User: The target is a CPCC family cysteine-rich protein from Actinomycetes.

Target sequence: MEPRRRGCLHSSPARRAGRCPRTSQSADNALLESRWVRARLALKMGGMHLRYPCVCCGHLTLNDGPDSHQICPVCFWEDDVMHVRWPDRAGGANRSSLLDAQRDFIAIGACEGRFLEHVRPPDGDEPLDPNWRPIDLSRDRFESWAASVAAWPDDLTVLYWWRYRDNGFWRRG

Starting minibinder: DVVERVIAIVERRGGPRARALRAAIREYEREGGKLTREVFEEVKKFGFSSGDLSDEEYEVFREFRRLLRRQ

Predicted structure:
Amino acid sequence: MEPRRRGCLHSSPARRAGRCPRTSQSADNALLESRWVRARLALKMGGMHLRYPCVCCGHLTLNDGPDSHQICPVCFWEDDVMHVRWPDRAGGANRSSLLDAQRDFIAIGACEGRFLEHVRPPDGDEPLDPNWRPIDLSRDRFESWAASVAAWPDDLTVLYWWRYRDNGFWRRG
Amino acid sequence: DVVERVIAIVERRGGPRARALRAAIREYEREGGKLTREVFEEVKKFGFSSGDLSDEEYEVFREFRRLLRRQ
């Protein structure tokens, strides 16, 4: 039911992983990936249109994603996956880096101070994704912009750092 | 129109990413707006490579991205 359609711009040749008895994923990472799938199914079974979390604030505010370029009404972050791949870089769709925006949201309630008059509290149908957490650079690893040569994954949700206990997608290869 | 405003920003800023985005916009215009995905990707690369856009410039690009997403 997966990735034949959404959020995938590149084909995914996972042939090597399928042939190895010893997977490159830890058991904890596999459990976190299963919880992601179950959480998406629970949202669908609850009669809600499938919602995506805003990576800045964690609330389920986006109707499409990742990389939808919708603006989160809670924190005013624009959903640009460039900031998820390189969360320390400013200058994408958002003026702030994702790291700075998460810090600012916690401190002032918006991804940037200039948006304070535009944000609002989450509605009851916009709960915090229970699996989302802010980036923690002591445990989460991201690709370096200067050294980046890897193709984008077909399923962009694999870039969500909270899906992994530690390291993340870019440490799996 | 928003396309003209984007072109003005791109030409004012210059540089290799600006030239790439300007070329993508020319092709977009020549093809009657049929290459929106390609222009969209160049817009993203321009912003990430160019550093600090002003608040006004960010709003112009935000409007342009919405236009391209709607097709």
């Amino acid at each position: 039911m997966e990735p034949r359609r959404r959020g995938c711009l590149h084909s995914s040749p996972a042939r090597r992983a399928g042939r190895c008895p010893r997977t490159s994923q830890s058991a904890d990472n596999a459990l976190l990936e299963s919880r992601w799938v179950r959480a998406r199914l629970a949202l669908k079974m609850g009669g809600m249109h499938l919602r995506y979390p805003c990576v800045c604030c964690g609330h389920l505010t986006l109707n499409d994603g990742p990389d939808s370029h919708q603006i989160c009404p809670v924190c005013f972050w624009e959903d640009d996956v460039m900031h998820v791949r390189w969360p320390d870089r400013a200058g994408g769709a958002n003026r702030s880096s994702l790291l700075d925006a998460q810090r600012d949201f916690i401190a002032i309630g918006a991804c940037e101070g200039r948006f304070l008059e535009h944000v609002r509290p989450p509605d009851g149908d916009e709960p915090l994704d229970p699996n989302w957490r802010p980036i923690d650079l002591s445990r989460d690893r991201f690709e370096s912009w200067a050294a980046s040569v890897a193709a984008w994954p077909d399923d962009l949700t694999v870039l969500y750092w909270w899906r992994y206990r530690d390291n993340g997608f870019w440490r799996r290869g | 129109d928003v396309v003209e405003r984007v072109i003005a920003i791109v030409e004012r800023r210059g540089g290799p990413r600006a030239r790439a985005l300007r070329a993508a916009i020319r092709e977009y215009e020549r093809e009657g707006g049929k290459l929106t995905r390609e222009v969209f990707e160049e817009v993203k690369k321009f912003g990430f490579s160019s550093g600090d856009l002003s608040d006004e410039e960010y709003e112009v690009f935000r409007e342009f991205r919405r236009l391209l997403r709607r097709q």

Expert: None of these binders has been made or tested, so all structures and binding effects are predictions.

User: Is the binder worse after G47N/F48R/S49V/R69A than the starting design?

Expert: No, it is predicted to bind better, and it becomes the parent sequence. In the binder's third helix, Phe48 lay against the target's Met82, Trp86, Arg89, Gly92 and Trp145, whereas Arg48 keeps only Met82. Binder positions 47, 49 and 69 make little or no contact before or after. Elsewhere, binder Arg62 gains a hydrogen bond to target Asn94, but no single swap can take the credit.

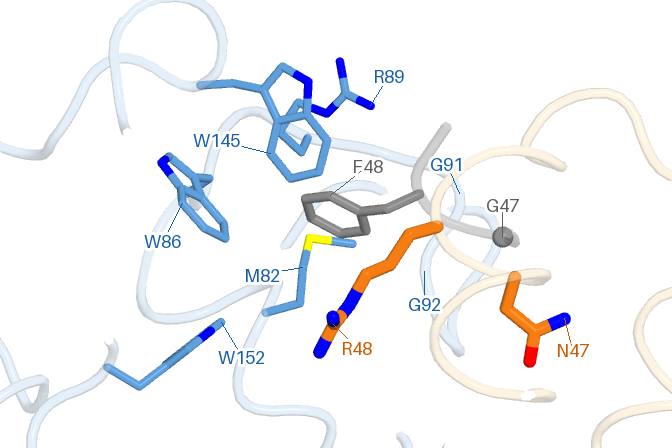
F48R and G47N near target Met82, Trp86, Gly92 and Trp145, with old side chains gray, new ones orange and target residues blue. Here and below, any dashes link polar atoms that lie close in one sampled model; some don't hold up in repeat predictions, and the text doesn't count them.

User: F40W/D55N/E59R/R62Y: keep or toss, binding-wise?

Expert: Toss; predicted binding is far worse, with no reliable pose. Binder Phe40 rested on target His69. On the binder's fourth helix, Asp55, Glu59 and Arg62 formed salt bridges with target Arg95, Arg114 and Glu78, respectively. Removing those charges, and reversing one, probably spoils the electrostatic match.

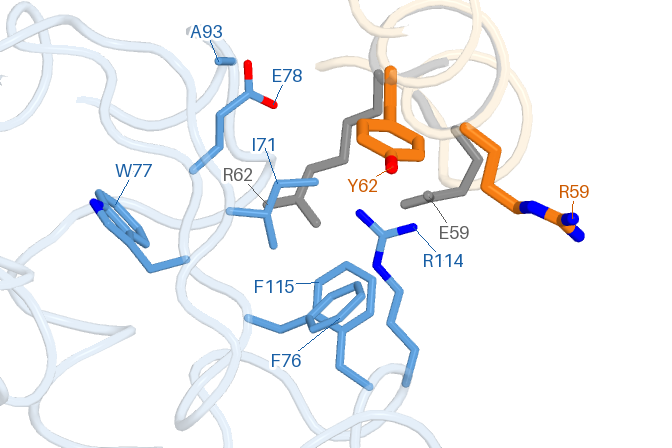
R62Y and E59R laid onto the parent's pose, near target Glu78, Arg114 and Phe115.

User: Any binding penalty from Y58D/R65N?

Expert: Yes, a large predicted penalty, and the binder finds no convincing placement. Its Tyr58 lay along the target loop at Gly91, Asn94 and Arg95, while its Arg65 paired with target Glu78 and hydrogen-bonded to the Ala93 backbone. Both replacements are shorter and may not reach those partners.

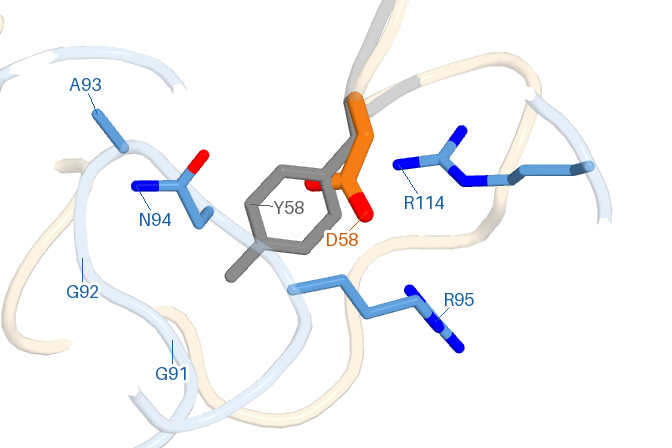
Y58D laid onto the parent's pose, beside target Gly91, Asn94 and Arg95.

User: Would L53V/Y58F hurt the binder's grip?

Expert: Yes, it is expected to weaken it greatly, leaving the pose uncertain. Phenylalanine keeps the binder's ring at 58 but lacks the hydroxyl that could hydrogen-bond to the target's Gly91 backbone. Binder Leu53 made a backbone hydrogen bond to target Arg95, which a beta-branched valine might disturb by reshaping the binder's loop. Either swap could be responsible.

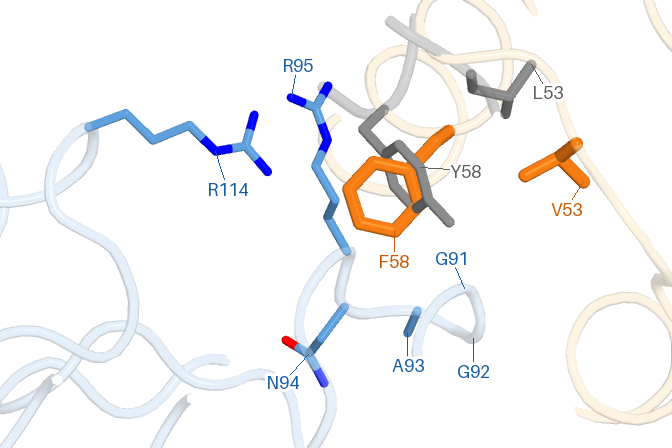
Y58F and L53V near the target's Gly91 to Arg95 loop.

User: Characterise the effect of D55W on binding.

Expert: Strongly unfavourable in the prediction, with no dependable binding pose. Binder Asp55 formed a salt bridge with target Arg95 and nestled against Arg114. This lone swap suggests that the spot between two arginines suits a small acid much better than a bulky, neutral ring.

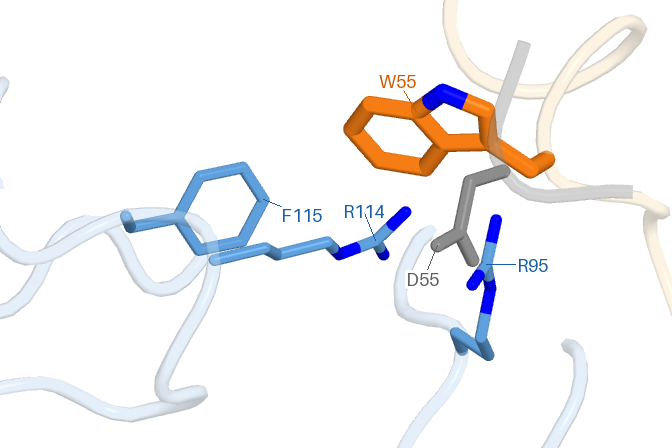
D55W beside target Arg95, Arg114 and Phe115.

User: If the binder carried R17E, would binding get stronger?

Expert: Yes, it is predicted to, so this is the new parent sequence. Position 17, in the binder's second helix, has no lasting target contact with either residue. Binder Arg48 gains salt bridges to target Asp67 and Asp80, while binder Arg62 loses hydrogen bonds to target Phe76 and Asn94. Any effect is apparently indirect.

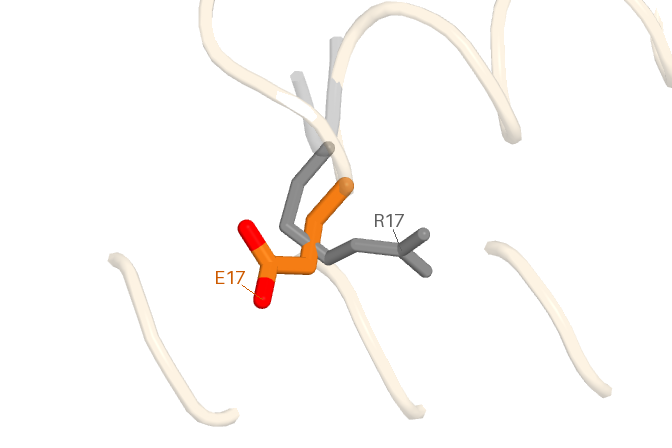
R17E, with no target residue close enough to draw.

User: Does R66A/A69R make a worse binder than the parent sequence?

Expert: No, modelled binding is better, and both swaps carry forward. Binder Arg66 only grazed target Ile71, so alanine gives up little. The restored Arg69 reaches where alanine could not, hydrogen-bonding to the target's Ser68 backbone and leaning on His69. Binder Arg62 also recovers its lost hydrogen bonds.

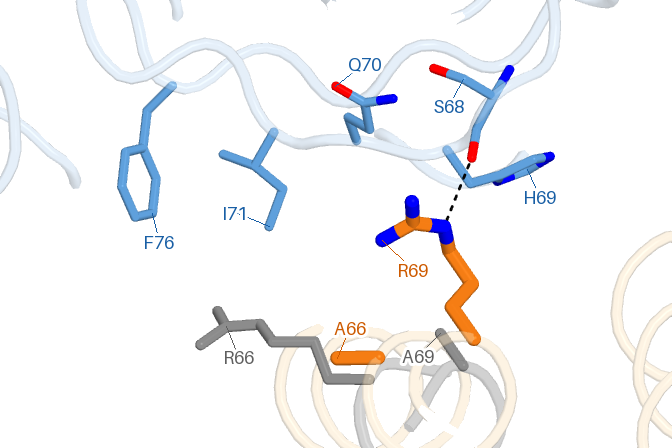
A69R and R66A near target Ser68, His69 and Ile71.

User: Keep or toss R48M/S50A/E59A/R62E?

Expert: Toss; computed binding falls sharply and the pose shifts. Binder Met48 touches more of the target, including His83 and Trp145, but loses the salt bridge to Asp80. Binder Ala59 gives up its bridge to target Arg114, and binder Glu62 abandons target Glu78 for Arg95 and Arg114. Binder position 50 had little contact to lose. The charge reversal at 62 may be pulling the binder out of place.

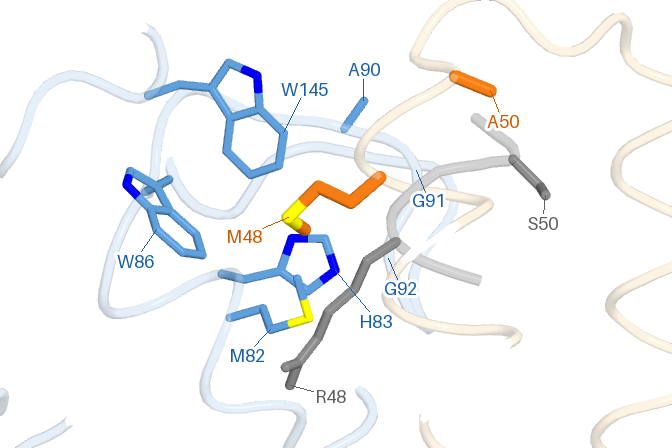
R48M and S50A near target Met82, His83, Gly91 and Trp145.

User: Is there a binding penalty for Y58E?

Expert: Yes, a heavy one is predicted, and no clear pose emerges. Binder Tyr58 covered target Gly91, Asn94 and Arg95. Glutamate might seem a natural partner for that arginine, but its charge apparently cannot replace the ring's broad, flat surface.

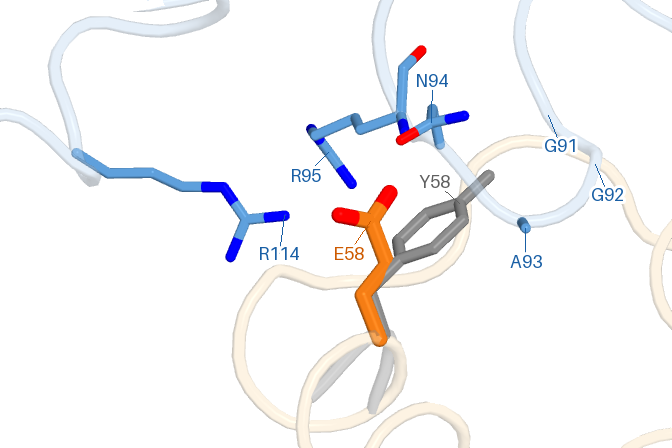
Y58E laid onto the parent's pose, beside target Gly91, Asn94 and Arg95.

User: Would R62Q loosen the binder's hold?

Expert: Yes, severely, according to the prediction, which cannot place the binder with confidence. Binder Arg62 lay against target Ile71 and Phe115, paired with Glu78, and hydrogen-bonded to Asn94 and the Phe76 backbone. Glutamine can hydrogen-bond too, but probably lacks the reach and charge this site needs.

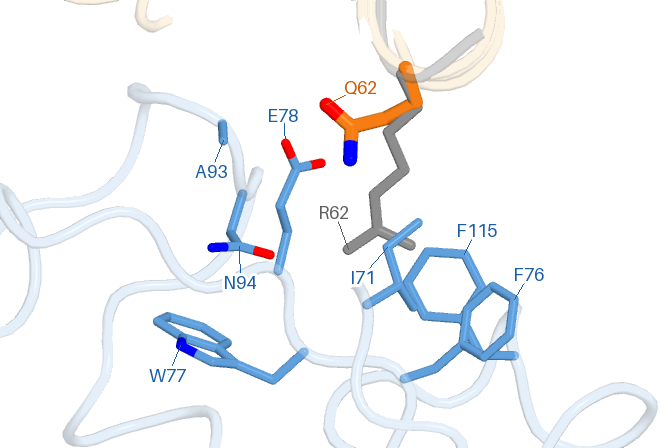
R62Q laid onto the parent's pose, among target Ile71, Phe76, Glu78, Asn94 and Phe115.

User: How would you characterise N47Q/R62W?

Expert: Very unfavourable: predicted binding suffers and the pose is unresolved. Binder Asn47 sat against target Gly92, and glutamine lengthens that side chain. Tryptophan at binder position 62 offers a greasy surface for target Ile71 and Phe115, but no charge for Glu78. Given R62Q, it is the likelier cause.

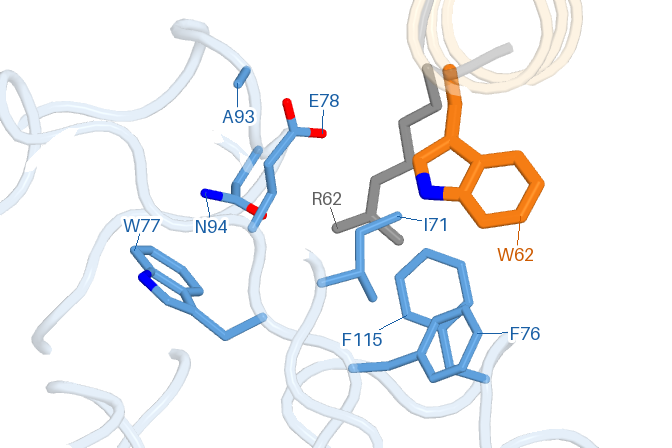
R62W near target Ile71, Glu78 and Phe115.

User: Would binding get stronger with K44R/R48L?

Expert: No, it is predicted to weaken greatly. Binder Arg44 keeps lysine's salt bridge to target Asp67, adds one to Asp80 and hydrogen-bonds to His69. Binder Leu48 keeps target Met82 and reaches Trp145, but loses arginine's bridge to Asp80 and backbone bond to Arg89. These plausible-looking contacts do not explain so large a drop.

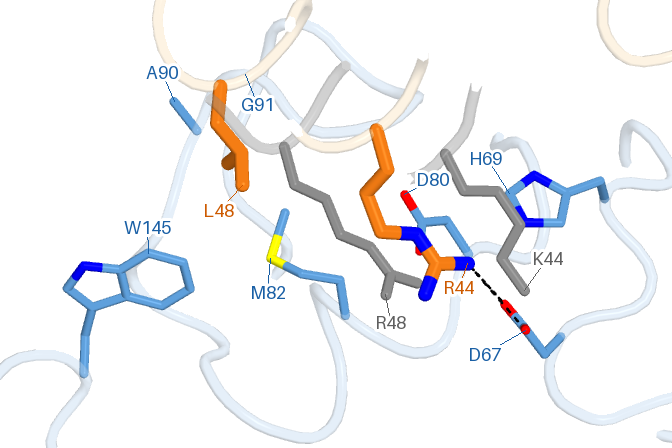
R48L and K44R near target Asp67, His69, Asp80, Met82 and Trp145.

User: Is the binder worse after N47D/R48K/D55M/R69T?

Expert: Yes, far worse in the prediction, with no trustworthy pose. On the binder, Asp47 brings a charge to the contact with target Gly92, and Lys48 shortens the partner of target Asp80. Binder Met55 cannot form the salt bridge to target Arg95, and binder Thr69 is probably too short for target Ser68. Their shares of the loss cannot be separated.

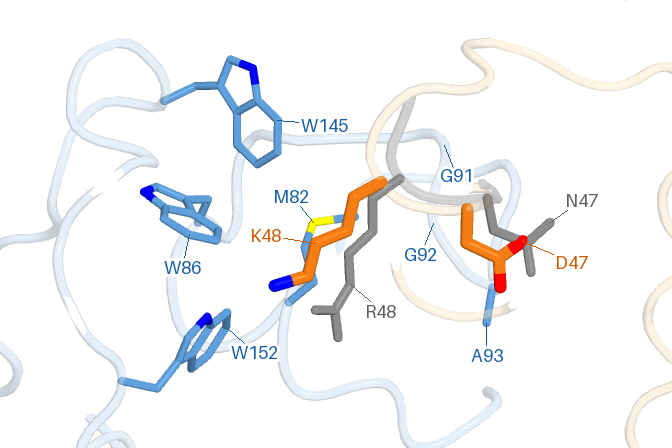
R48K and N47D laid onto the parent's pose, near target Met82, Gly92 and Trp145.

User: R48N/G51S/L53V/R62H: keep or toss?

Expert: Toss; expected binding is much poorer, and the binder has no settled position. It loses the arginines that paired with target Asp80 and Glu78, and neither asparagine nor a mostly neutral histidine is likely to substitute. The swaps at 51 and 53 also alter the binder loop beside target Gly91 and Arg95.

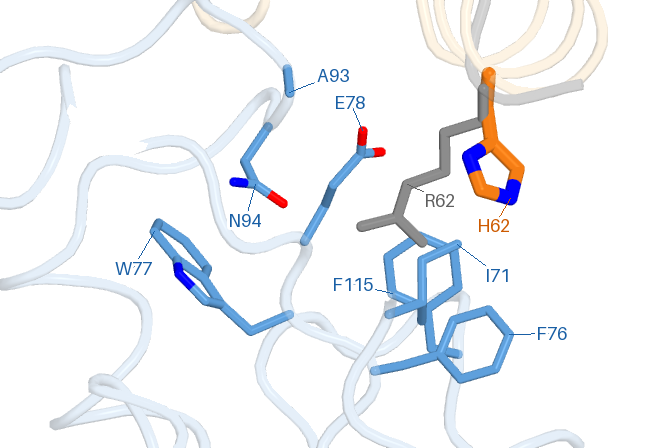
R62H laid onto the parent's pose, near target Ile71, Glu78 and Phe115.

User: Any penalty from G51D?

Expert: None predicted, and no bonus either, so the parent sequence stays. Binder Gly51 brushed target Gly91, and aspartate merely skims Ala90 as well, suggesting room at this edge. Binder Arg62 loses its hydrogen bonds to target Phe76 and Asn94 and sits near the like-charged Arg114, without apparent cost.

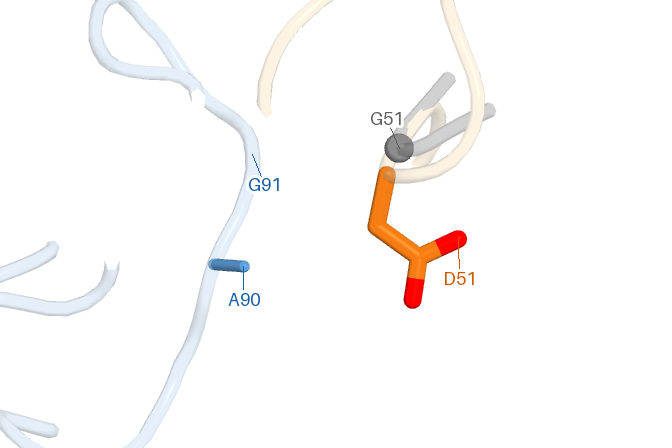
G51D beside target Ala90 and Gly91.

User: Would K44E/R69A hurt the grip?

Expert: Yes, predicted binding weakens drastically, and no credible pose remains. Binder Lys44 paired with target Asp67, which glutamate would be expected to repel. Binder Ala69 cannot keep arginine's contacts with target Ser68 and His69. Earlier parents managed with Ala69, so the charge reversal is the stronger suspect.

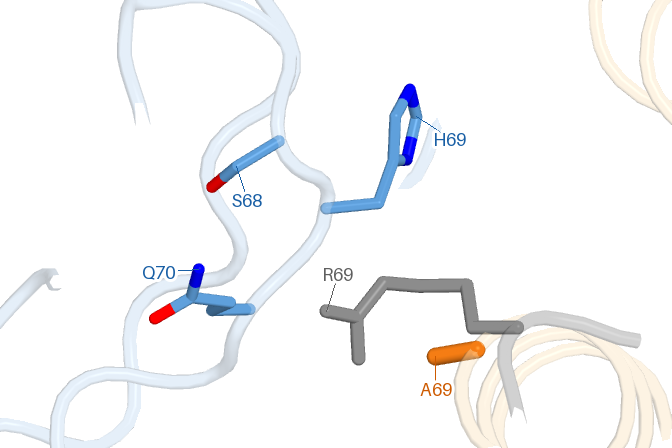
R69A laid onto the parent's pose, near target Ser68, His69 and Gln70.

User: What is the effect of T36A/E59D?

Expert: Favourable: modelled binding improves, making this the parent sequence. Binder position 36 stays clear of the target, and binder Asp59 keeps glutamate's salt bridge to target Arg114 with a shorter side chain. Binder Asp55 now lies near target Glu112, a like charge, so the contacts offer no clear reason for the gain.

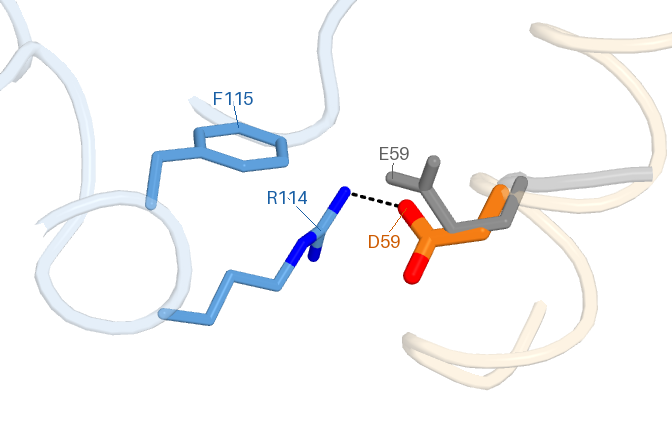
E59D beside target Arg114 and Phe115.

User: Would V10L/G51S strengthen binding?

Expert: No, it is predicted to become much weaker, with a shifted pose. Neither binder position holds a contact with the target before or after. Binder Asn47 leaves target Gly92, and binder Arg48 leaves target Met82 and Arg89. New contacts, such as binder Arg37 with target Asp64, apparently do not compensate. The cause may lie within the binder, though G51D shows that glycine itself is not essential.

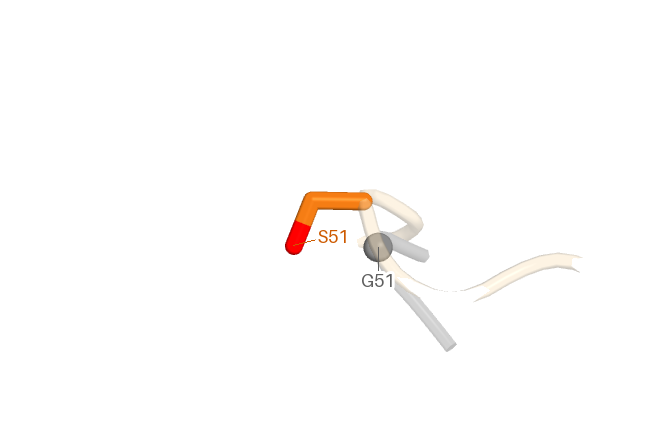
G51S with the old binder laid onto the new pose, and no target residue close enough to draw.

User: Which design comes out best?

Expert: The one carrying R17E/T36A/G47N/F48R/S49V/E59D/R66A. It is predicted to bind far better than the starting design, with a confidently modelled interface.

Final sequence: DVVERVIAIVERRGGPEARALRAAIREYEREGGKLAREVFEEVKKFNRVSGDLSDEEYDVFREFRALLRRQ

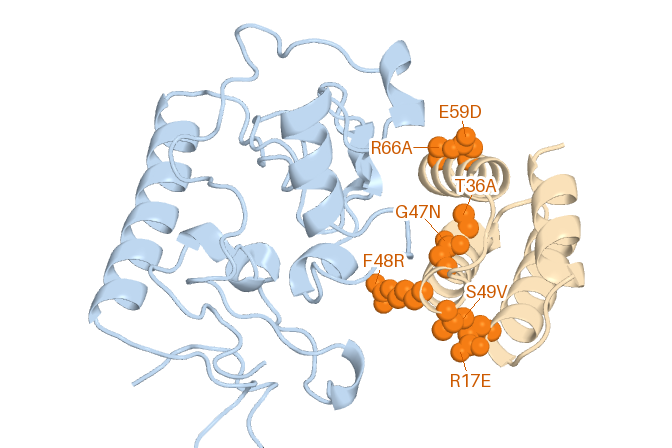
The final complex, with the target pale blue, the binder pale orange and side chains that differ from the start as orange spheres.

User: What does this target want from a binder?

Expert: The predictions favor matched charges around an aromatic contact, mostly on the binder's fourth helix. They favor a small acid at binder position 55 for target Arg95 and Arg114, and tyrosine at 58 against target Asn94 and Arg95. At 62 they favor arginine, which combines a salt bridge to target Glu78 with packing against Ile71 and Phe115. Single swaps support these three positions most directly.

The supporting binder residues were changed only in combination. Asp59 pairs with target Arg114, Arg65 with target Glu78, and Arg69 reaches the target's Ser68 backbone. On the third helix, Lys44 and Arg48 meet target Asp67 and Asp80, while Phe40 and Asn47 rest on target His69 and Gly92. The backbone of binder Leu53 bonds to target Arg95.

The predictions argue against removing or reversing those paired charges, putting a bulky ring at 55, or trading the ring at 58 for an acid. Extra hydrophobic contact at 48 came with no predicted gain, and even swaps away from the interface can change the modelled binding in either direction.